Designing a minibinder for a cyclic nucleotide-binding domain-containing protein

The target is a cyclic nucleotide-binding domain-containing protein from Alphaproteobacteria.

Target sequence: MIPADLAARALALGVHPPFDRLSAAELLLVARYFRRRVHAPGEIVLPAGQVAERLMVVMDGTALVADGPASSVFDAASTLFGLPIRADYRAGPDGAEILSLARPHLFTLARECPDFIVGFLSFEAGSA

Starting binder sequence: NKKNIPLFDDEDDDLFMEFMYMIYMGDQGKSTLEQLEELYDSLQDAIDEADHPDVIATFRRFQRLVMKVYRKKAAQ

The two are predicted to dock like this:
Amino acid sequence: MIPADLAARALALGVHPPFDRLSAAELLLVARYFRRRVHAPGEIVLPAGQVAERLMVVMDGTALVADGPASSVFDAASTLFGLPIRADYRAGPDGAEILSLARPHLFTLARECPDFIVGFLSFEAGSA
Amino acid sequence: NKKNIPLFDDEDDDLFMEFMYMIYMGDQGKSTLEQLEELYDSLQDAIDEADHPDVIATFRRFQRLVMKVYRKKAAQ
């Protein structure tokens, strides 16, 4: 029997690219490794100059990077490849509910479901 | 740490990540045509050595992405 809160988390994650590339079974398997936090408006989520230790997924509210909107999933390049974060990520004016996944679990997911990682790359077939 | 990449066991996981990184760098415009050709060939070598169909399918998908990047750069 799958806990109801875990199933709800898996469904909610599945609406966010590239998590929409995962099957329901794959989403359910990874959902338990996410950590949830609610961030106050303007709170730093990932500080510039560091390597992201966790991939962030905005479930509610918004995130900002530098002066503009951030992707709902960030910072993929830093988390995957160890590149330094170039600017502070902050919760937007209404705050943010964020699920985060540690780098080792992200690497495991990448190895088990390579199509998921392809979704972070910007050169999908059919680009205009 | 990446300067001295080990050649021994348990490096298949690093191979996936290394290929992804090289494709990402190519997509960012940071690879030469020669480096993209070498990347394609390295993927072919990995395909030829792989036993698992899902691994082969993934590396073939990576080759198609490399060719897309290559054609874009060659047309510049």

All structures and effects on binding described here are predictions rather than measurements, and they may be mistaken.

What happens when Asp13→Arg reverses a charge in the binder's first helix? The mutant ranks worse, and the starting design remains the running best. Neither version is placed reliably on the target, so contacts cannot explain the drop.

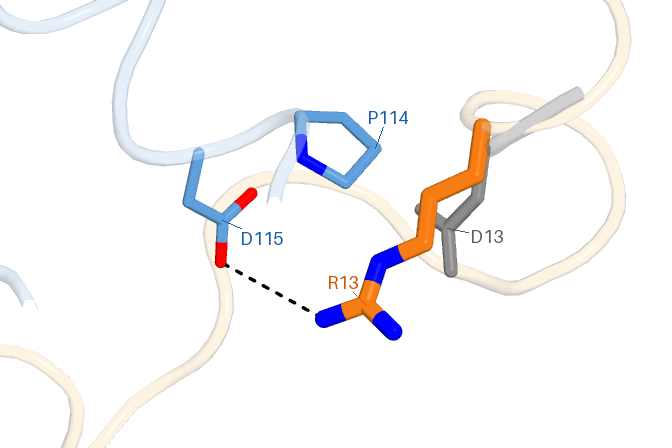
Asp13→Arg near target Pro114 and Asp115, with the old binder laid onto the new pose, the old side chain gray, the new one orange and target residues blue. In every panel, a dashed line is a polar contact in that particular model; the text counts only contacts that most of the models share.

How does Leu65→Ala, in the binder's third helix, fare? It is predicted to be tolerated, with no real gain, and is not kept. The binding arrangement is uncertain both before and after, but losing most of the side chain at no evident cost suggests that this leucine contributes little.

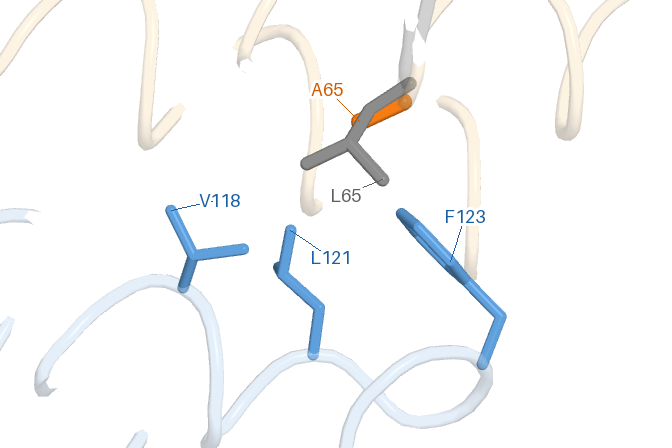
Binder Leu65→Ala with target Val118, Leu121 and Phe123.

What does Ile23→Gln do in the first helix? It comes out behind in the prediction, so Ile23 stays. A greasy side chain gives way to a polar amide, which could be costly at a position that favors nonpolar contact, though neither model is dependable enough to show this.

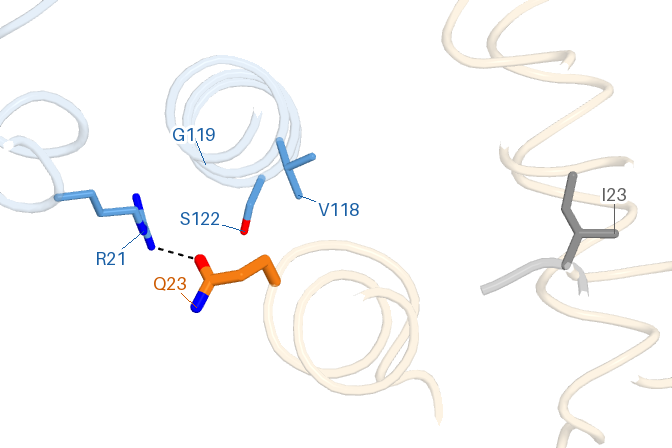
Binder Ile23→Gln with target Arg21, Val118, Gly119 and Ser122, the old binder overlaid on the new pose.

And Ile23→Phe, an aromatic ring at the same position? This mutant also ranks worse than the starting design and is dropped. It has no settled position on the target to inspect. Since phenylalanine is nonpolar too, the result suggests that size or shape matters here as well.

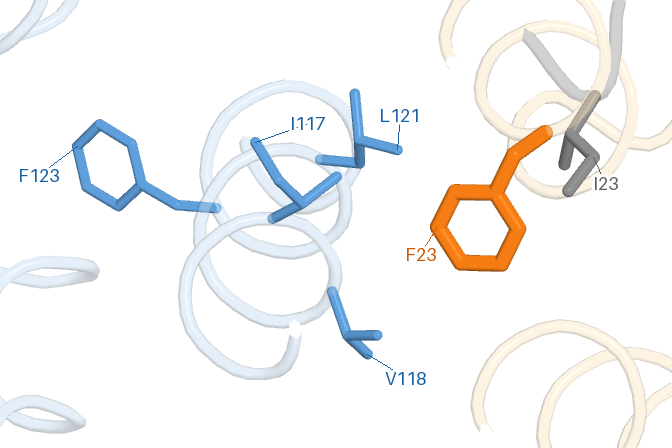
Binder Ile23→Phe with target Ile117, Val118, Leu121 and Phe123.

What is the effect of Asp27→Leu, farther along the first helix? The ranking hardly moves, and the running best is unchanged. Trading a carboxylate for a hydrocarbon is a big chemical step, yet the binder's placement stays uncertain and no contact can be assigned to either residue.

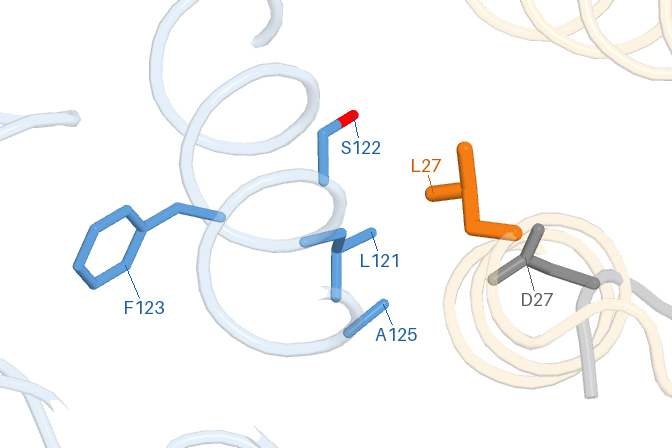
Binder Asp27→Leu with target Leu121, Ser122, Phe123 and Ala125.

Where does Leu65→Ile rank? It comes out about level with the starting design and is not carried forward. Unlike the start, this mutant has an interpretable interface, with binder Ile65 lying against target Val118, Leu121 and Glu124. Those contacts bring no clear predicted advantage.

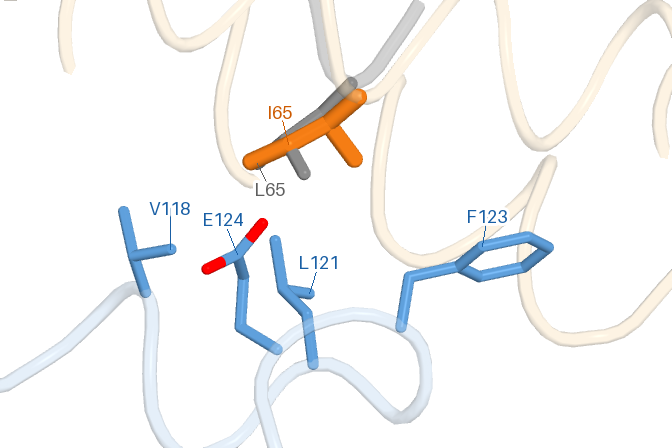
Binder Leu65→Ile with target Val118, Leu121, Phe123 and Glu124.

What about Ile23→Leu? It is predicted to be advantageous and becomes the running best. Where the starting binder has no reliable placement, Leu23 now rests against Leu121 in a target helix. Leucine has the same size and nonpolar character as isoleucine, but it branches farther from the backbone and generally suits a helix better. With glutamine and phenylalanine both behind, the likely preference is for a medium-sized aliphatic side chain of this shape.

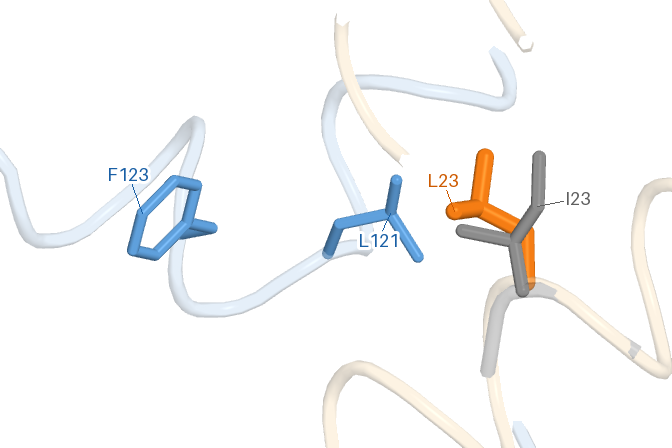
Binder Ile23→Leu with target Leu121 and Phe123.

How does the running best respond to Asp27→Gln? The mutation is expected to reduce affinity and is set aside. Binder Asp27 lies against target Leu121, Ser122 and Phe123, and hydrogen-bonds to both the backbone and the side chain of Ser122. With the longer, neutral glutamine, the binder's placement becomes uncertain, perhaps because this design leans on those bonds.

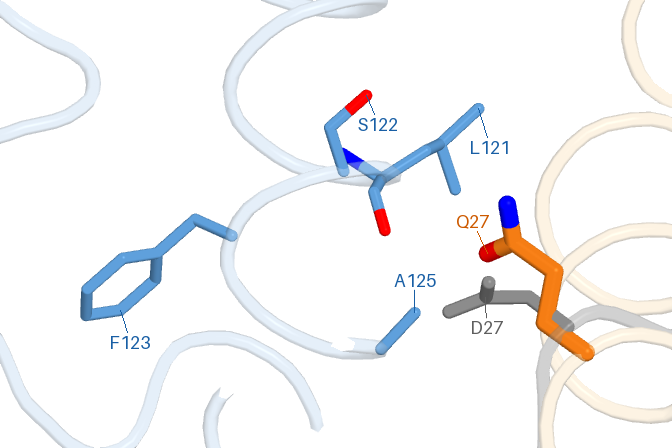
Binder Asp27→Gln with target Leu121, Ser122, Phe123 and Ala125.

What follows when Tyr24→Phe removes a hydroxyl from the first helix? The mutant ranks far worse, so Tyr24 stays. The tyrosine nestles against target Ala77, Phe81 and Leu121, whereas the mutant cannot be positioned with confidence. The hydroxyl appears to matter, but no hydrogen bond to the target is seen for it, and the contacts do not explain so large a loss.

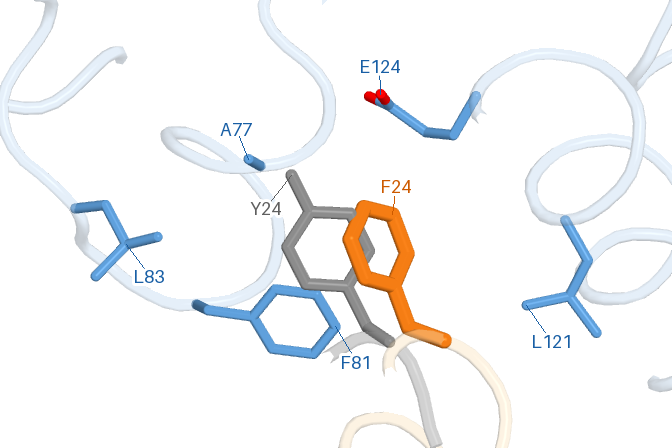
Binder Tyr24→Phe with target Ala77, Phe81, Leu83, Leu121 and Glu124.

What do Asp13→Phe and Asp27→Gln do together? The pair comes out ahead in the prediction, and both enter the running best. Binder Asp13 only grazes target Arg111, while Phe13 lies against Ala110 and Arg111. Gln27 keeps the hydrogen bond to the target's Ser122 backbone and the contact with Phe123, but loses the bond to the serine side chain. Elsewhere, binder Asp10 gains a salt bridge to Arg111, binder Phe16 leaves Ala110 and Arg111, and binder Tyr24 leaves Leu121.

Because Asp27→Gln alone ranks worse on the same background, the gain points to Phe13. Its ring plausibly covers the nonpolar stretch of the arginine side chain while leaving the charged tip available to Asp10.

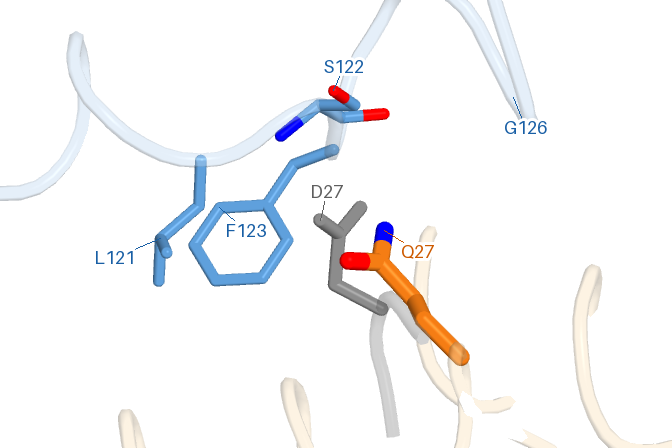
Binder Asp27→Gln with target Leu121, Ser122, Phe123 and Gly126.

What comes of Phe8→Gly, in the loop before the first helix? It is expected to enhance affinity greatly and is carried forward. Phe8 touches target Pro114; with glycine, the binder shifts and the backbone at position 8 hydrogen-bonds to target Arg111. Binder Ile5 now meets Arg111 and Glu112, and binder Pro6 meets Glu112, while Phe13 gives up target Ala110 and Gln27 gives up target Phe123. Glycine's small size and backbone freedom probably let the loop lie along the target, which can be worth more than a ring's contact.

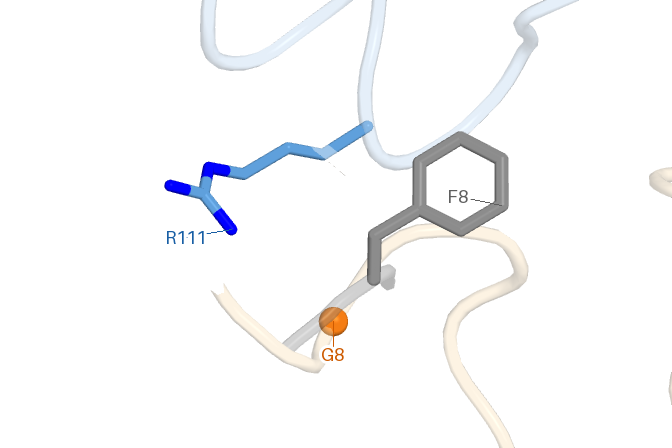
Binder Phe8→Gly with target Arg111, the old binder overlaid on the new pose.

How does Tyr24→Leu compare with this running best? It is predicted to be severely damaging and is discarded. Tyr24 here spans target Ala77, Phe81, Leu83 and Leu121, and with leucine the model no longer settles on a binding arrangement. As phenylalanine also falls far behind, the position seems to need the whole tyrosine, ring and hydroxyl together.

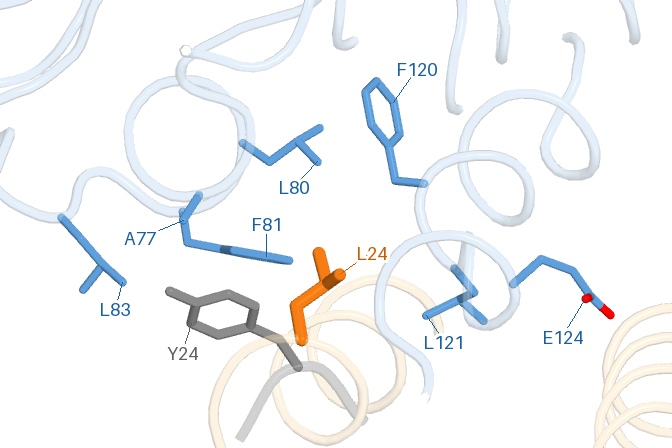
Binder Tyr24→Leu with target residues including Ala77, Phe81, Leu83 and Leu121.

What does Phe62→Met bring to the third helix? The mutant is superior by the score and becomes the running best. Both side chains contact target Val118, so a change of partners does not explain the gain. Flexible methionine may fit against the valine, or within the binder itself, more easily than a rigid ring.

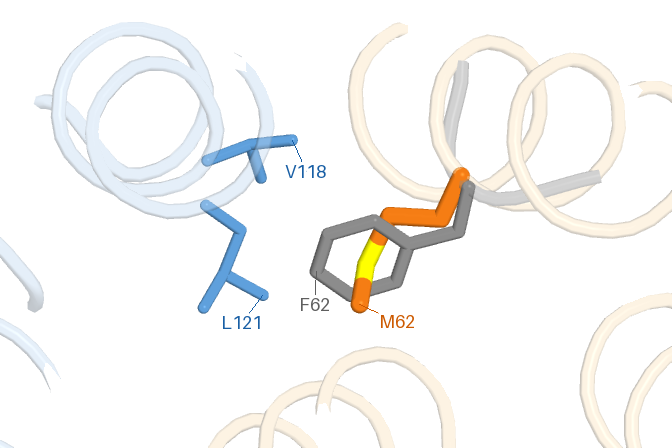
Binder Phe62→Met with target Val118 and Leu121.

What happens with Leu7→Ala, back in the binder's loop? It comes out far behind in the prediction, and Leu7 is retained. The leucine lies against target Arg111 and Pro114, and its backbone hydrogen-bonds to Arg111, including a backbone-to-backbone link. Ala7 makes no lasting contact. Binder Ile5 also loses Arg111 and Glu112, and binder Pro6 loses Pro114.

Phe13 regains target Ala110 and Gln27 bonds to the backbone of target Leu121, but these do not compensate. Alanine has the same backbone groups as leucine, so the larger side chain probably holds the loop where its hydrogen bonds can form.

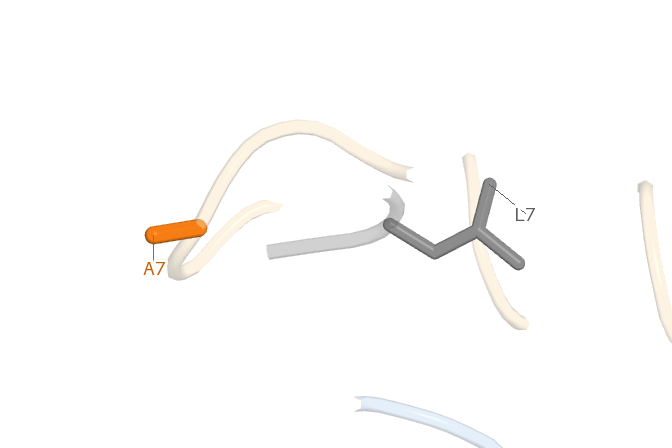
Binder Leu7→Ala, with the old binder overlaid on the new pose and no target residue near enough to draw.

And Gly8→Ser, next door? It is predicted to be tolerated, ranking about the same, so Gly8 stays. Serine makes the same backbone hydrogen bond to target Arg111. This suggests that glycine's advantage over phenylalanine owes more to small size than to its unusual flexibility.

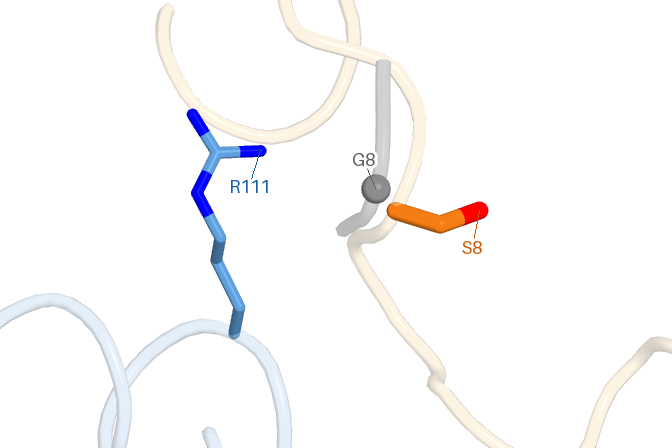
Binder Gly8→Ser with target Arg111.

How do Pro6→Leu and Met62→Asp fare as a pair? They are expected to reduce affinity sharply, and neither is kept. Binder Pro6 touches target Glu112 and Pro114, while Leu6 reaches only Pro114. Asp62 scarcely meets target Val118, against which Met62 rests. Binder Phe16, Met20 and Tyr24 lose target Val118, Leu121 and Leu83 respectively, although Phe13 picks up Ala110 and Leu65 picks up Val118. A charge beside a nonpolar patch and a loop without proline's stiffness are both plausible causes, and this mutant cannot separate them.

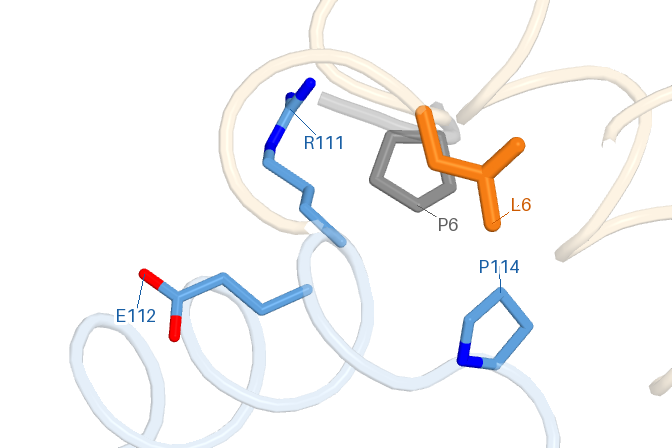
Binder Pro6→Leu with target Arg111, Glu112 and Pro114.

What results from combining Leu7→Trp with Gln27→Ile? The mutant is far inferior by the score, and the running best stands. Trp7 still lies against target Arg111 and Pro114, but the backbone hydrogen bonds from binder positions 7 and 8 to Arg111 disappear. Ile27 keeps the contact that Gln27 now makes with target Leu121 and adds Ala125, while binder Phe13 trades target Phe107 for Ala110. The bulky tryptophan may push the loop out of register, though a cost from Ile27 cannot be excluded.

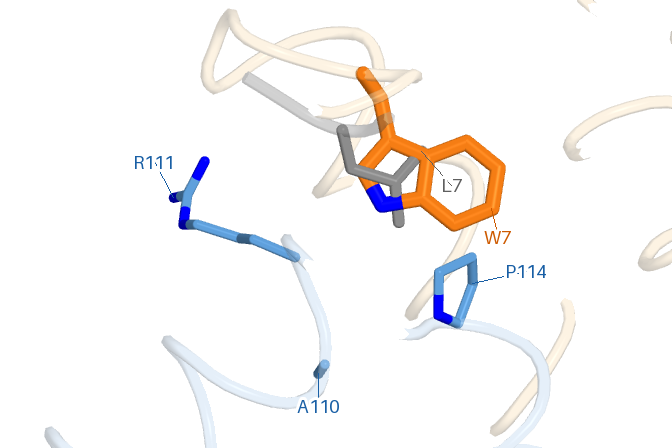
Binder Leu7→Trp with target Ala110, Arg111 and Pro114.

What does Leu65→Gln do? It ranks about the same, and Leu65 stays. The leucine only brushes target Val118 and Ser122, and glutamine only brushes Ser122. Together with the level results for alanine and isoleucine, this suggests an undemanding position at the edge of the interface.

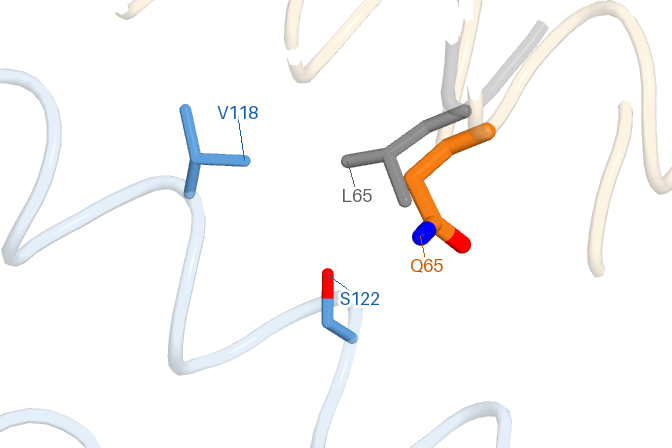
Binder Leu65→Gln with target Val118 and Ser122.

The best design overall carries Phe8→Gly, Asp13→Phe, Ile23→Leu, Asp27→Gln and Phe62→Met. It ranks far better than the start, and its interface is predicted with confidence.

Final binder sequence: NKKNIPLGDDEDFDLFMEFMYMLYMGQQGKSTLEQLEELYDSLQDAIDEADHPDVIATFRRMQRLVMKVYRKKAAQ

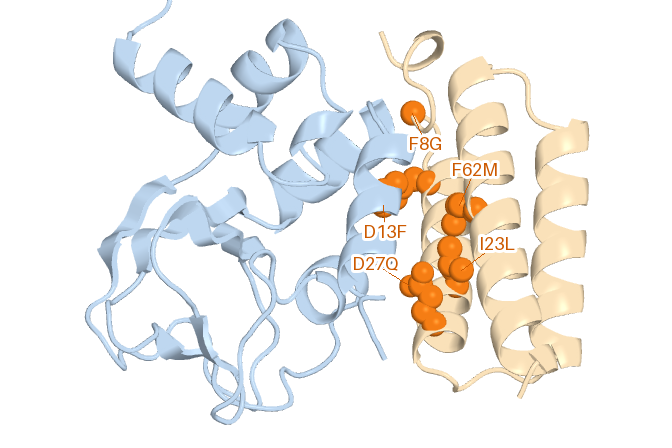
The whole final complex, with the target pale blue, the binder pale orange and the side chains that differ from the start as orange spheres.

So what does this target want from a binder? The predictions favor a nonpolar helical face, made of binder Phe16, Met17, Met20, Tyr21, Leu23 and Tyr24, covering the target surface around Phe81, Leu83, Ile117, Val118 and Leu121. Of these binder positions, only 23 and 24 are varied, and they favor leucine and tyrosine specifically. From the third helix, methionine is preferred at 62 beside target Val118, while binder Thr58 and Arg61 make polar contacts with target Asp115.

They also favor surrounding target Arg111, with phenylalanine at binder position 13, a salt bridge from Asp10, and hydrogen bonds from the loop backbone. That loop does best with leucine at 7 and a small residue, glycine or serine, at 8, with Ile5 and Pro6 lying against target Glu112. Binder position 65 is permissive, and glutamine at 27 is carried along without evidence that it helps on its own.

The predictions disfavor phenylalanine or leucine at 24, glutamine or phenylalanine at 23, arginine at 13, alanine at 7 and phenylalanine at 8. Leucine at 6 with aspartate at 62, and tryptophan at 7 with isoleucine at 27, are also strongly disfavored, though the evidence is only against each pair as a whole.